# Side-chain edits to a minibinder for a DUF302 protein

The target was a DUF302 domain-containing protein from Pseudomonadota: MQRFLTILTAFLFLSGAAQALEPREGWVIHDTDKGFDALVEAVREAVKTAPIAIVTQASASDGARGQGITIPGNRIFGLYRNDYARRMLAASVAAGIEAPIRLYVTEDSDGTATLSYKTPTAVFTPYFDEGGDDLRALASELDDVFKTVAETAIAE

The starting design was a 91-residue minibinder: SKEKLAEKAKELIISIALNGRIELKDDFIEVLEEFADEDADKALKFVFGVMLDLYEEAEKEGDGEVIFRLSALGEAAFQAFMSYSLEEALQ

The two are predicted to dock like this:
């Protein structure tokens, strides 16, 4: 009984769930039909027309490829705007550790890609007692900027 | 003028990232700070726009040296903008 159930459980895990980002509180997750490189380019293009800048990028898959190791694509984009940073730091210097807030592109096992991010409200929630209504208002405005960038990227 | 500062910033980014003139980093930061003093939002968008365009071309060419230098230069520029934003916030 126990061994049969264990084998079936392991098979289900291997066949079903290991490769996709699962829903989690505070995240927006867009599982797209785009390939990884196409979604990365779509995010870059979406930001070019948005009132925010990509100031950092990181990719463990590119780093691994440079060492001759292939892993599924991943890329992090750090987004930043001066006036938002000033308002954030004026409300909570501690919240500064969270800048730049990131968008994340991951390659799924079927070769399509997912665009995800922690909402700015979720990111700044630990600082709201310190940052008050000014930080809450900033977080809400950034939520809209991230939503627009993400929806533009997935629509292209 | 902002246009002259933007042109000089782009020239320095190209010299450092594409031509390996890494000794020009302090000159770039100085120009960046002057540009940001005139128009911080334009400076941010323009400088990181130039770097993003060069980064995309370097990826297509598989030029890891250019990618590395752009990443390092981007980090320095980001630190300059964060310092600027902190100074503004504390006033």
């Amino acid at each position: 009984m126990q061994r049969f159930l264990t084998i079936l459980t392991a098979f289900l895990f291997l066949s079903g769930a290991a490769q996709a980002l699962e829903p989690r509180e505070g995240w927006v997750i867009h599982d797209t039909d785009k390939g990884f490189d196409a979604l990365v380019e779509a995010v870059r293009e979406a930001v070019k027309t948005a009132p925010i800048a990509i100031v950092t990028q990181a990719s463990a898959s590119d780093g691994a490829r440079g060492q001759g190791i292939t892993i599924p694509g991943n890329r992090i984009f750090g987004l930043y705007r001066n006036d938002y940073a000033r308002r954030m730091l004026a409300a909570s210097v501690a919240a500064g550790i969270e800048a730049p807030i990131r968008l994340y592109v991951t390659e799924d096992s079927d070769g399509t890609a997912t665009l995800s991010y922690k909402t700015p409200t979720a990111v700044f929630t630990p600082y709201f007692d310190e940052g008050g209504d000014d930080l809450r208002a900033l977080a809400s405005e950034l939520d809209d900027v991230f939503k627009t960038v993400a929806e533009t990227a997935i629509a292209e | 003028s902002k246009e002259k500062l933007a042109e000089k910033a782009k020239e320095l980014i190209i010299s450092i990232a594409l031509n390996g003139r890494i000794e020009l980093k302090d000159d770039f930061i100085e120009v960046l700070e002057e540009f940001a003093d005139e128009d911080a939002d334009k400076a941010l968008k323009f400088v990181f726009g130039v770097m993003l365009d060069l980064y995309e071309e370097a990826e297509k060419e598989g030029d890891g040296e250019v990618i590395f230098r752009l990443s390092a230069l981007g980090e320095a520029a980001f630190q300059a903008f964060m310092s600027y934003s902190l100074e503004e916030a504390l006033q």

The binder's third helix lay against the target's strand residues Val55 and Gln57 and its charged Arg44, Lys48 and Arg75. Its fourth helix covered the target's Tyr80, Pro100 and the helix running from Asn82 to Ala90.

All structures and binding outcomes here were computed, not measured. Each variant was made from, and compared with, the best design so far, called the reference. Edited positions are the binder's.

## Phenylalanine 81 to leucine

Phe81, in helix 4, packed against the target's Tyr80 and shared a backbone hydrogen bond with it. The leucine variant was predicted to bind worse and was dropped. Leucine only grazed the target's Tyr80 and Asn82, and the hydrogen bond vanished, suggesting that the smaller side chain fitted less well.

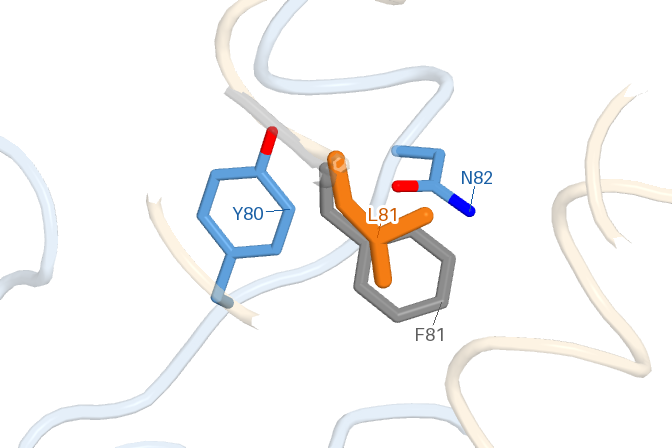
Phenylalanine 81 to leucine beside target Tyr80 and Asn82, with the old side chain gray, the new one orange and target residues blue. In every panel, a dashed line is a polar contact in that particular model; a bond that most other predictions lack is treated as absent in the text.

## Glutamate 75 to proline

Glu75, in helix 4, just brushed the target's Thr56. With proline, modelled binding was looser, and the reference stood. Proline made no lasting contact, while binder Phe81 and Met82 lost packing on target Tyr80 and Ala99, respectively. Lacking an amide hydrogen, proline may have distorted the helix.

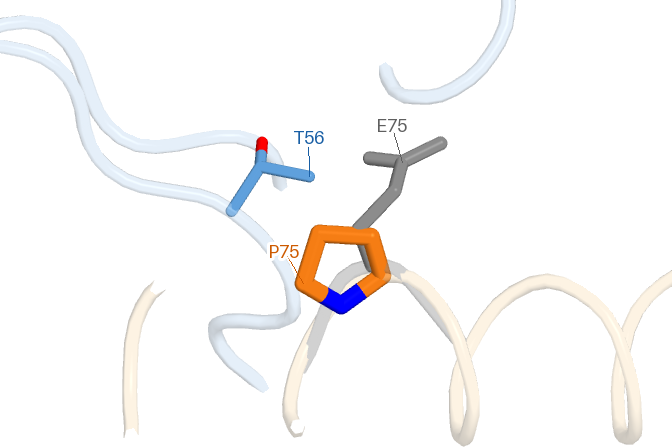
Glutamate 75 to proline near target Thr56.

## Serine 71 to glutamate, tyrosine 84 to phenylalanine

Neither helix 4 residue had a stable contact with the target. The computed verdict was an improved binder, which became the reference. Glu71 only grazed the target's Gln57 and Phe84 stayed clear, so the contacts did not explain the gain.

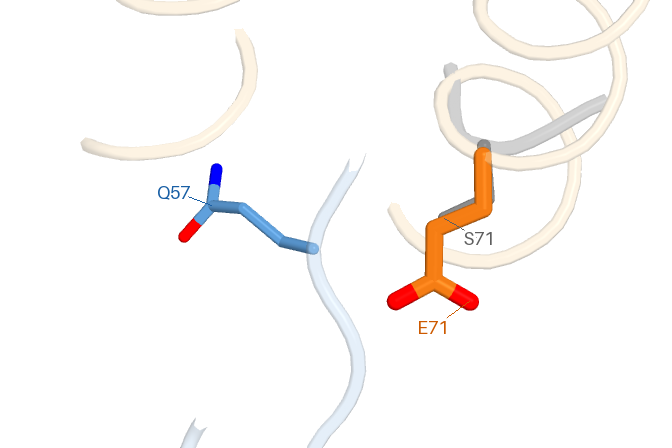
Serine 71 to glutamate near target Gln57.

## Lysine 45 to glycine, serine 85 to aspartate

Lys45, in helix 3, hydrogen-bonded to the target backbone at Val47, Ala50 and Ile52. Ser85, in helix 4, hydrogen-bonded to target Tyr80 and rested against Ala85 and Arg86. Predicted binding improved, and both edits were kept.

Asp85 preserved the serine's contacts, added packing on target Asn82 and formed a salt bridge with Arg86. Gly45 made no lasting contact, and binder Phe81 lost its hold on target Tyr80. The new charge pair may have outweighed these losses, though neither edit was tested alone.

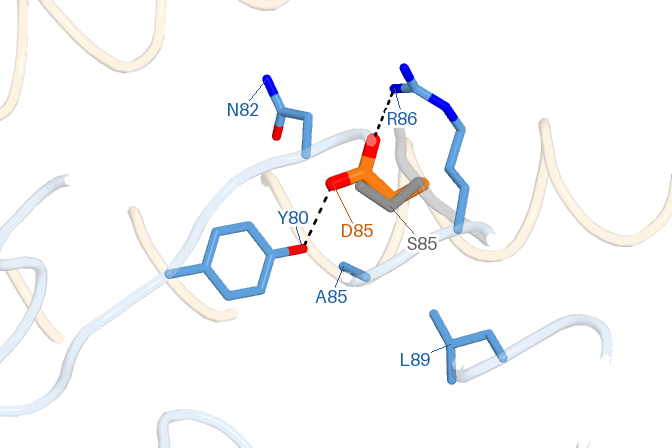
Serine 85 to aspartate among target Tyr80, Asn82, Ala85, Arg86 and Leu89.

## Phenylalanine 48 to tyrosine, glutamate 75 to tyrosine

Phe48, in helix 3, packed against the target's Val55, while Glu75 brushed Thr56. This variant was predicted to bind far worse and was dropped. Both tyrosines kept those contacts, but binder Ala40 lost its backbone hydrogen bond to target Asn82 amid other shifts. A hydroxyl beside the nonpolar Val55 could have been costly, as could bulk at position 75.

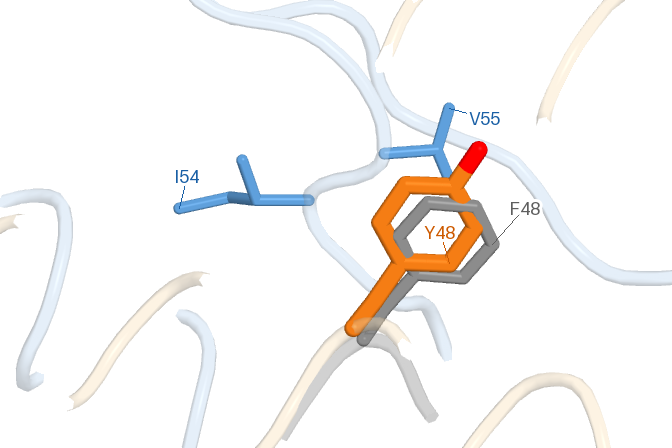
Phenylalanine 48 to tyrosine beside target Ile54 and Val55.

## Glutamate 75 to aspartate, phenylalanine 81 to methionine

Glu75 skimmed the target's Thr56, and Phe81 now only skimmed Tyr80 and Asn82. With this pair, modelled binding was looser, and the reference stood. The same faint contacts remained and offered no explanation, although aspartate generally supports a helix less well than glutamate.

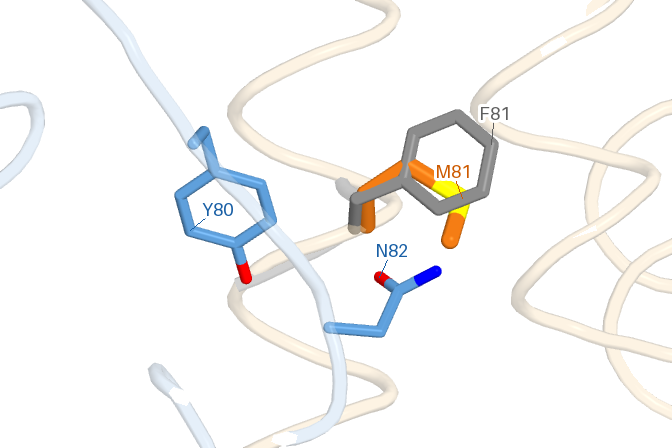
Phenylalanine 81 to methionine beside target Tyr80 and Asn82.

## Phenylalanine 81 to methionine, glutamate 88 to leucine

Phe81 lightly touched the target's Tyr80 and Asn82, and Glu88, also in helix 4, lay against Arg86. The computed verdict was an equivalent binder, and neither edit was kept. Met81 packed on target Tyr80 and Asn82, Leu88 stayed against Arg86, and binder Asp85 lost contact with target Ala85. Methionine thus looked tolerable, hinting that Asp75 had caused the previous loss, unless Leu88 compensated here.

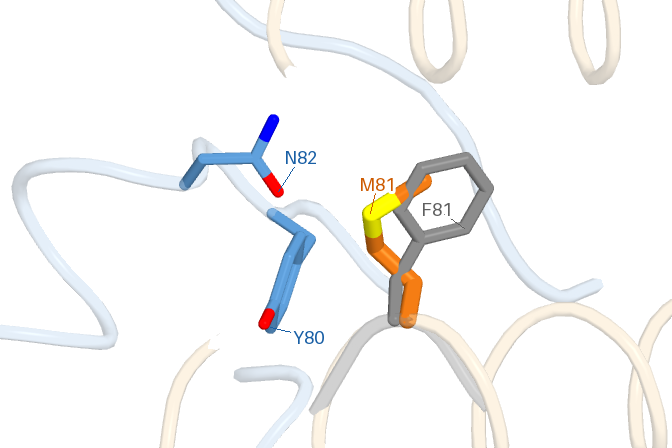
Phenylalanine 81 to methionine, with target Tyr80 and Asn82 drawn.

## Glutamate 59 to aspartate

Glu59, in helix 3, formed salt bridges with the target's Arg44 and Arg75, close to the like-charged Asp62. Predicted binding held about steady, so glutamate stayed. The shorter aspartate remained near target Asp62 and kept only the Arg44 bridge, suggesting that the link to Arg75 mattered little.

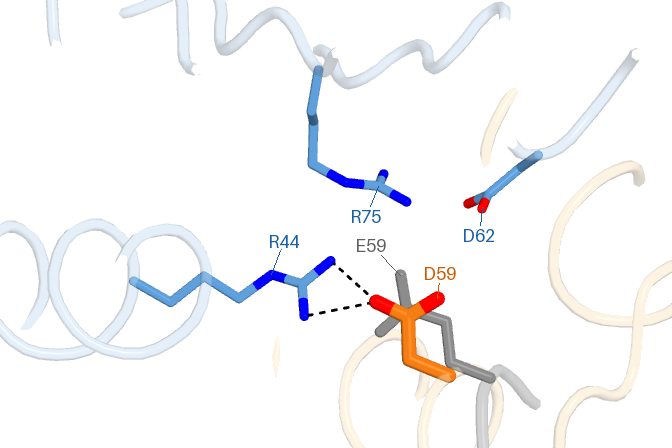
Glutamate 59 to aspartate among target Arg44, Asp62 and Arg75.

## Glycine 45 to lysine, aspartate 85 to alanine

Gly45 had no stable contact, whereas Asp85 engaged the target's Tyr80, Asn82, Ala85 and Arg86. This variant was predicted to bind worse and was dropped. Lys45 recovered its hydrogen bonds to the target backbone, binder Asp53 bridged to target Lys48, and binder Phe81 regained target Tyr80. Alanine, however, touched only target Ala85. Losing the carboxylate plausibly outweighed these gains, though the lysine may have contributed.

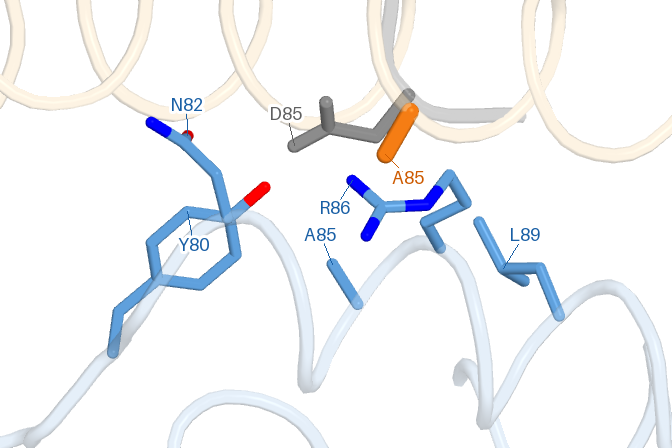
Aspartate 85 to alanine among target Tyr80, Asn82, Ala85, Arg86 and Leu89.

## Phenylalanine 81 to tyrosine, aspartate 85 to serine

Phe81 grazed the target's Tyr80 and Asn82, while Asp85 held its hydrogen bond to Tyr80 and salt bridge to Arg86. With these edits, modelled binding was much looser, and the reference stood. Tyr81 packed on target Tyr80 and Asn82 and hydrogen-bonded to the latter, but Ser85 kept only the Tyr80 hydrogen bond. The missing charge again offered a likely reason, though tyrosine could have shared the blame.

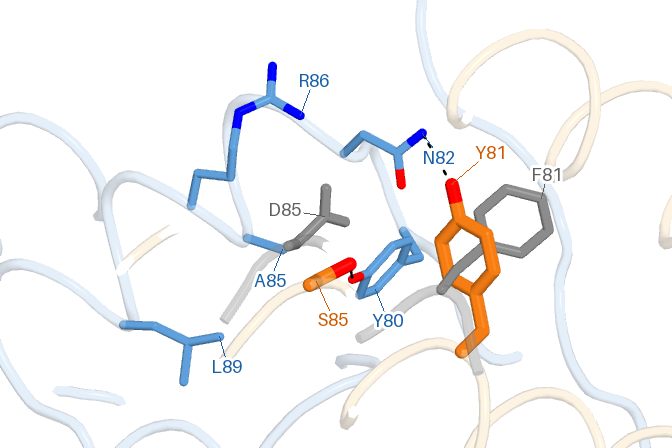
Aspartate 85 to serine and phenylalanine 81 to tyrosine among target Tyr80, Asn82, Ala85, Arg86 and Leu89.

## Alanine 40 to glutamine

Ala40, in helix 3, hydrogen-bonded through its backbone to the target's Asn82. The computed verdict was an equivalent binder, so alanine stayed. Glutamine kept that bond, packed on target Asn82 and hydrogen-bonded to Arg86. The added bond may merely have replaced one with water.

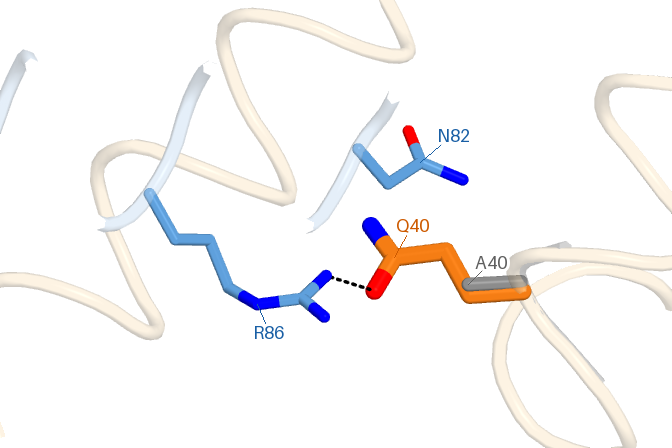
Alanine 40 to glutamine beside target Asn82 and Arg86.

## Leucine 44 to phenylalanine, leucine 52 to isoleucine

In helix 3, Leu44 nestled against the target's Ala53, Tyr80 and Asn82, and Leu52 against Arg44. Predicted binding worsened greatly, and both leucines stayed. Phe44 additionally reached target Val55 and Arg81, while Ile52 only brushed Arg44 and Gln57. The ring may have crowded its site, or the β-branched isoleucine may have packed poorly.

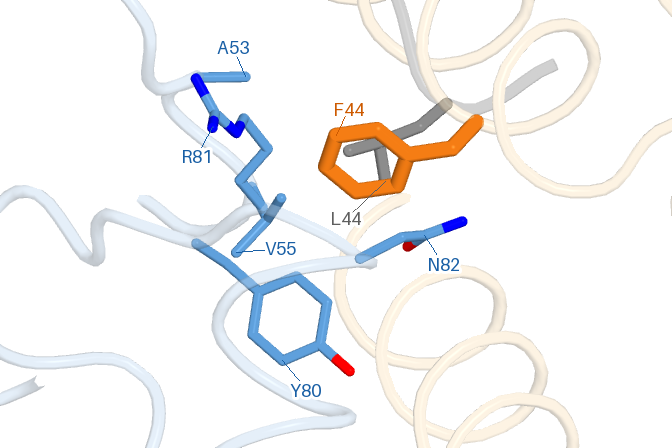
Leucine 44 to phenylalanine among target Ala53, Val55, Tyr80, Arg81 and Asn82.

## Methionine 82 to tyrosine

Met82, in helix 4, lay against the target's Tyr80. The tyrosine variant was predicted to bind far worse and was dropped. Its placement was too uncertain to read contacts from, but a rigid, polar-tipped ring may not have fitted where flexible methionine did.

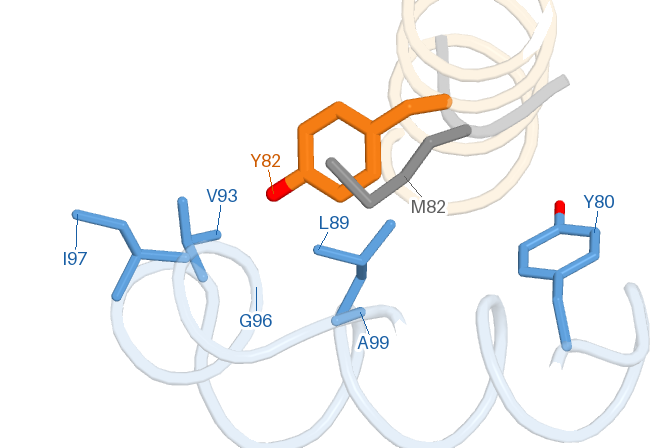
Methionine 82 to tyrosine near target Tyr80, Leu89, Val93, Gly96, Ile97 and Ala99.

## Phenylalanine 48 to methionine, phenylalanine 78 to isoleucine

Phe48 rested on the target's Val55, and Phe78, in helix 4, spanned Val55, Tyr80, Ala99 and Pro100. With this pair, modelled binding was much looser, and the reference stood. Met48 still met target Val55, but Ile78 no longer reached Ala99 or Pro100. The smaller side chain probably left that hydrophobic patch underfilled, although losing the ring at 48 may also have mattered.

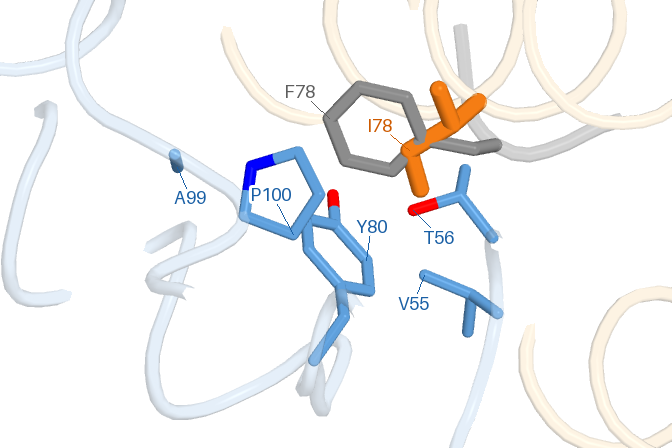
Phenylalanine 78 to isoleucine among target Val55, Thr56, Tyr80, Ala99 and Pro100.

## Glycine 64 to leucine

Gly64, early in helix 4, had no stable target contact. The computed verdict was an improved binder, which became the reference. Leucine packed against the target's Asp62 and Arg65, binder Phe68 settled on target Asp62 and Gly63, and binder Glu71 on target Gln57. This wider footprint, perhaps helped by a steadier helix, apparently outweighed helix 3's loss of its links to target Arg75 and of some packing on Arg44.

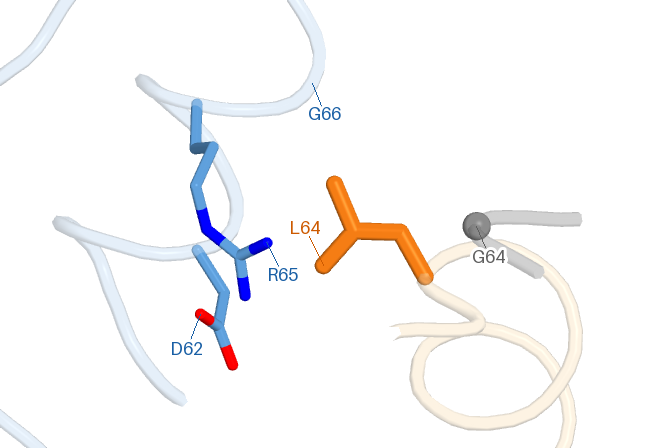
Glycine 64 to leucine beside target Asp62, Arg65 and Gly66.

## Phenylalanine 78 to tyrosine, leucine 90 to isoleucine

Phe78 covered the target's Val55, Thr56, Tyr80, Ala99 and Pro100, while Leu90, late in helix 4, grazed Val93. Predicted binding was about unchanged, and neither edit was kept. Tyr78 retained most of that packing and hydrogen-bonded to the backbone of target Ala99. Binder Met82 lost contact with Ala99 and Ile90 stayed clear of the target, so gains and losses may have cancelled.

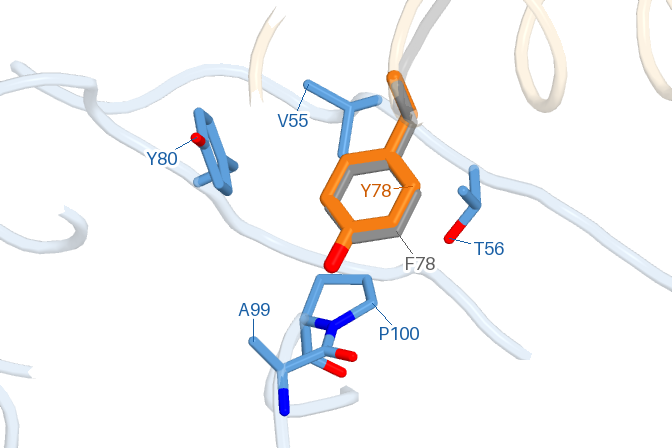
Phenylalanine 78 to tyrosine among target Val55, Thr56, Tyr80, Ala99 and Pro100.

## The resulting design

The best design carried Gly45, Leu64, Glu71, Phe84 and Asp85. It was predicted to bind far better than the start, with a confidently modelled interface.

Its sequence was: SKEKLAEKAKELIISIALNGRIELKDDFIEVLEEFADEDADKALGFVFGVMLDLYEEAEKEGDLEVIFRLEALGEAAFQAFMSFDLEEALQ

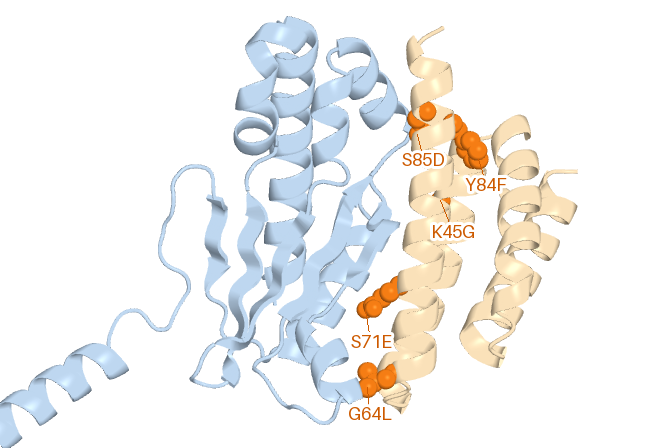
The final complex, with the target pale blue, the binder pale orange and side chains that differ from the start as orange spheres.

## What this target wants

The predictions favored a hydrophobic center over the target's Val55, Tyr80, Ala99 and Pro100, supplied by binder Leu44, Phe48, Phe78 and Met82. Position 78 appeared to need an aromatic ring, with tyrosine tolerated, while 82 did much better with methionine than tyrosine. Leucine at 64 usefully extended the interface to target Asp62 and Arg65.

Around that center, the predictions favored acidic side chains facing the target's basic ones. Binder Asp85 beside target Arg86 had the most support, though always from paired edits. Either acid served at binder 59 opposite target Arg44. Binder Asp53 and Glu56 paired with target Lys48, and Glu71 with Arg75, but their individual worth was untested.

The predictions argued against proline at binder position 75 and, in the starting design, leucine at 81. Paired edits also counselled caution over replacing Phe48, enlarging Leu44, branching Leu52 differently or neutralizing Asp85. Extra hydrogen bonds, as at positions 40 and 78, did not guarantee better predicted binding.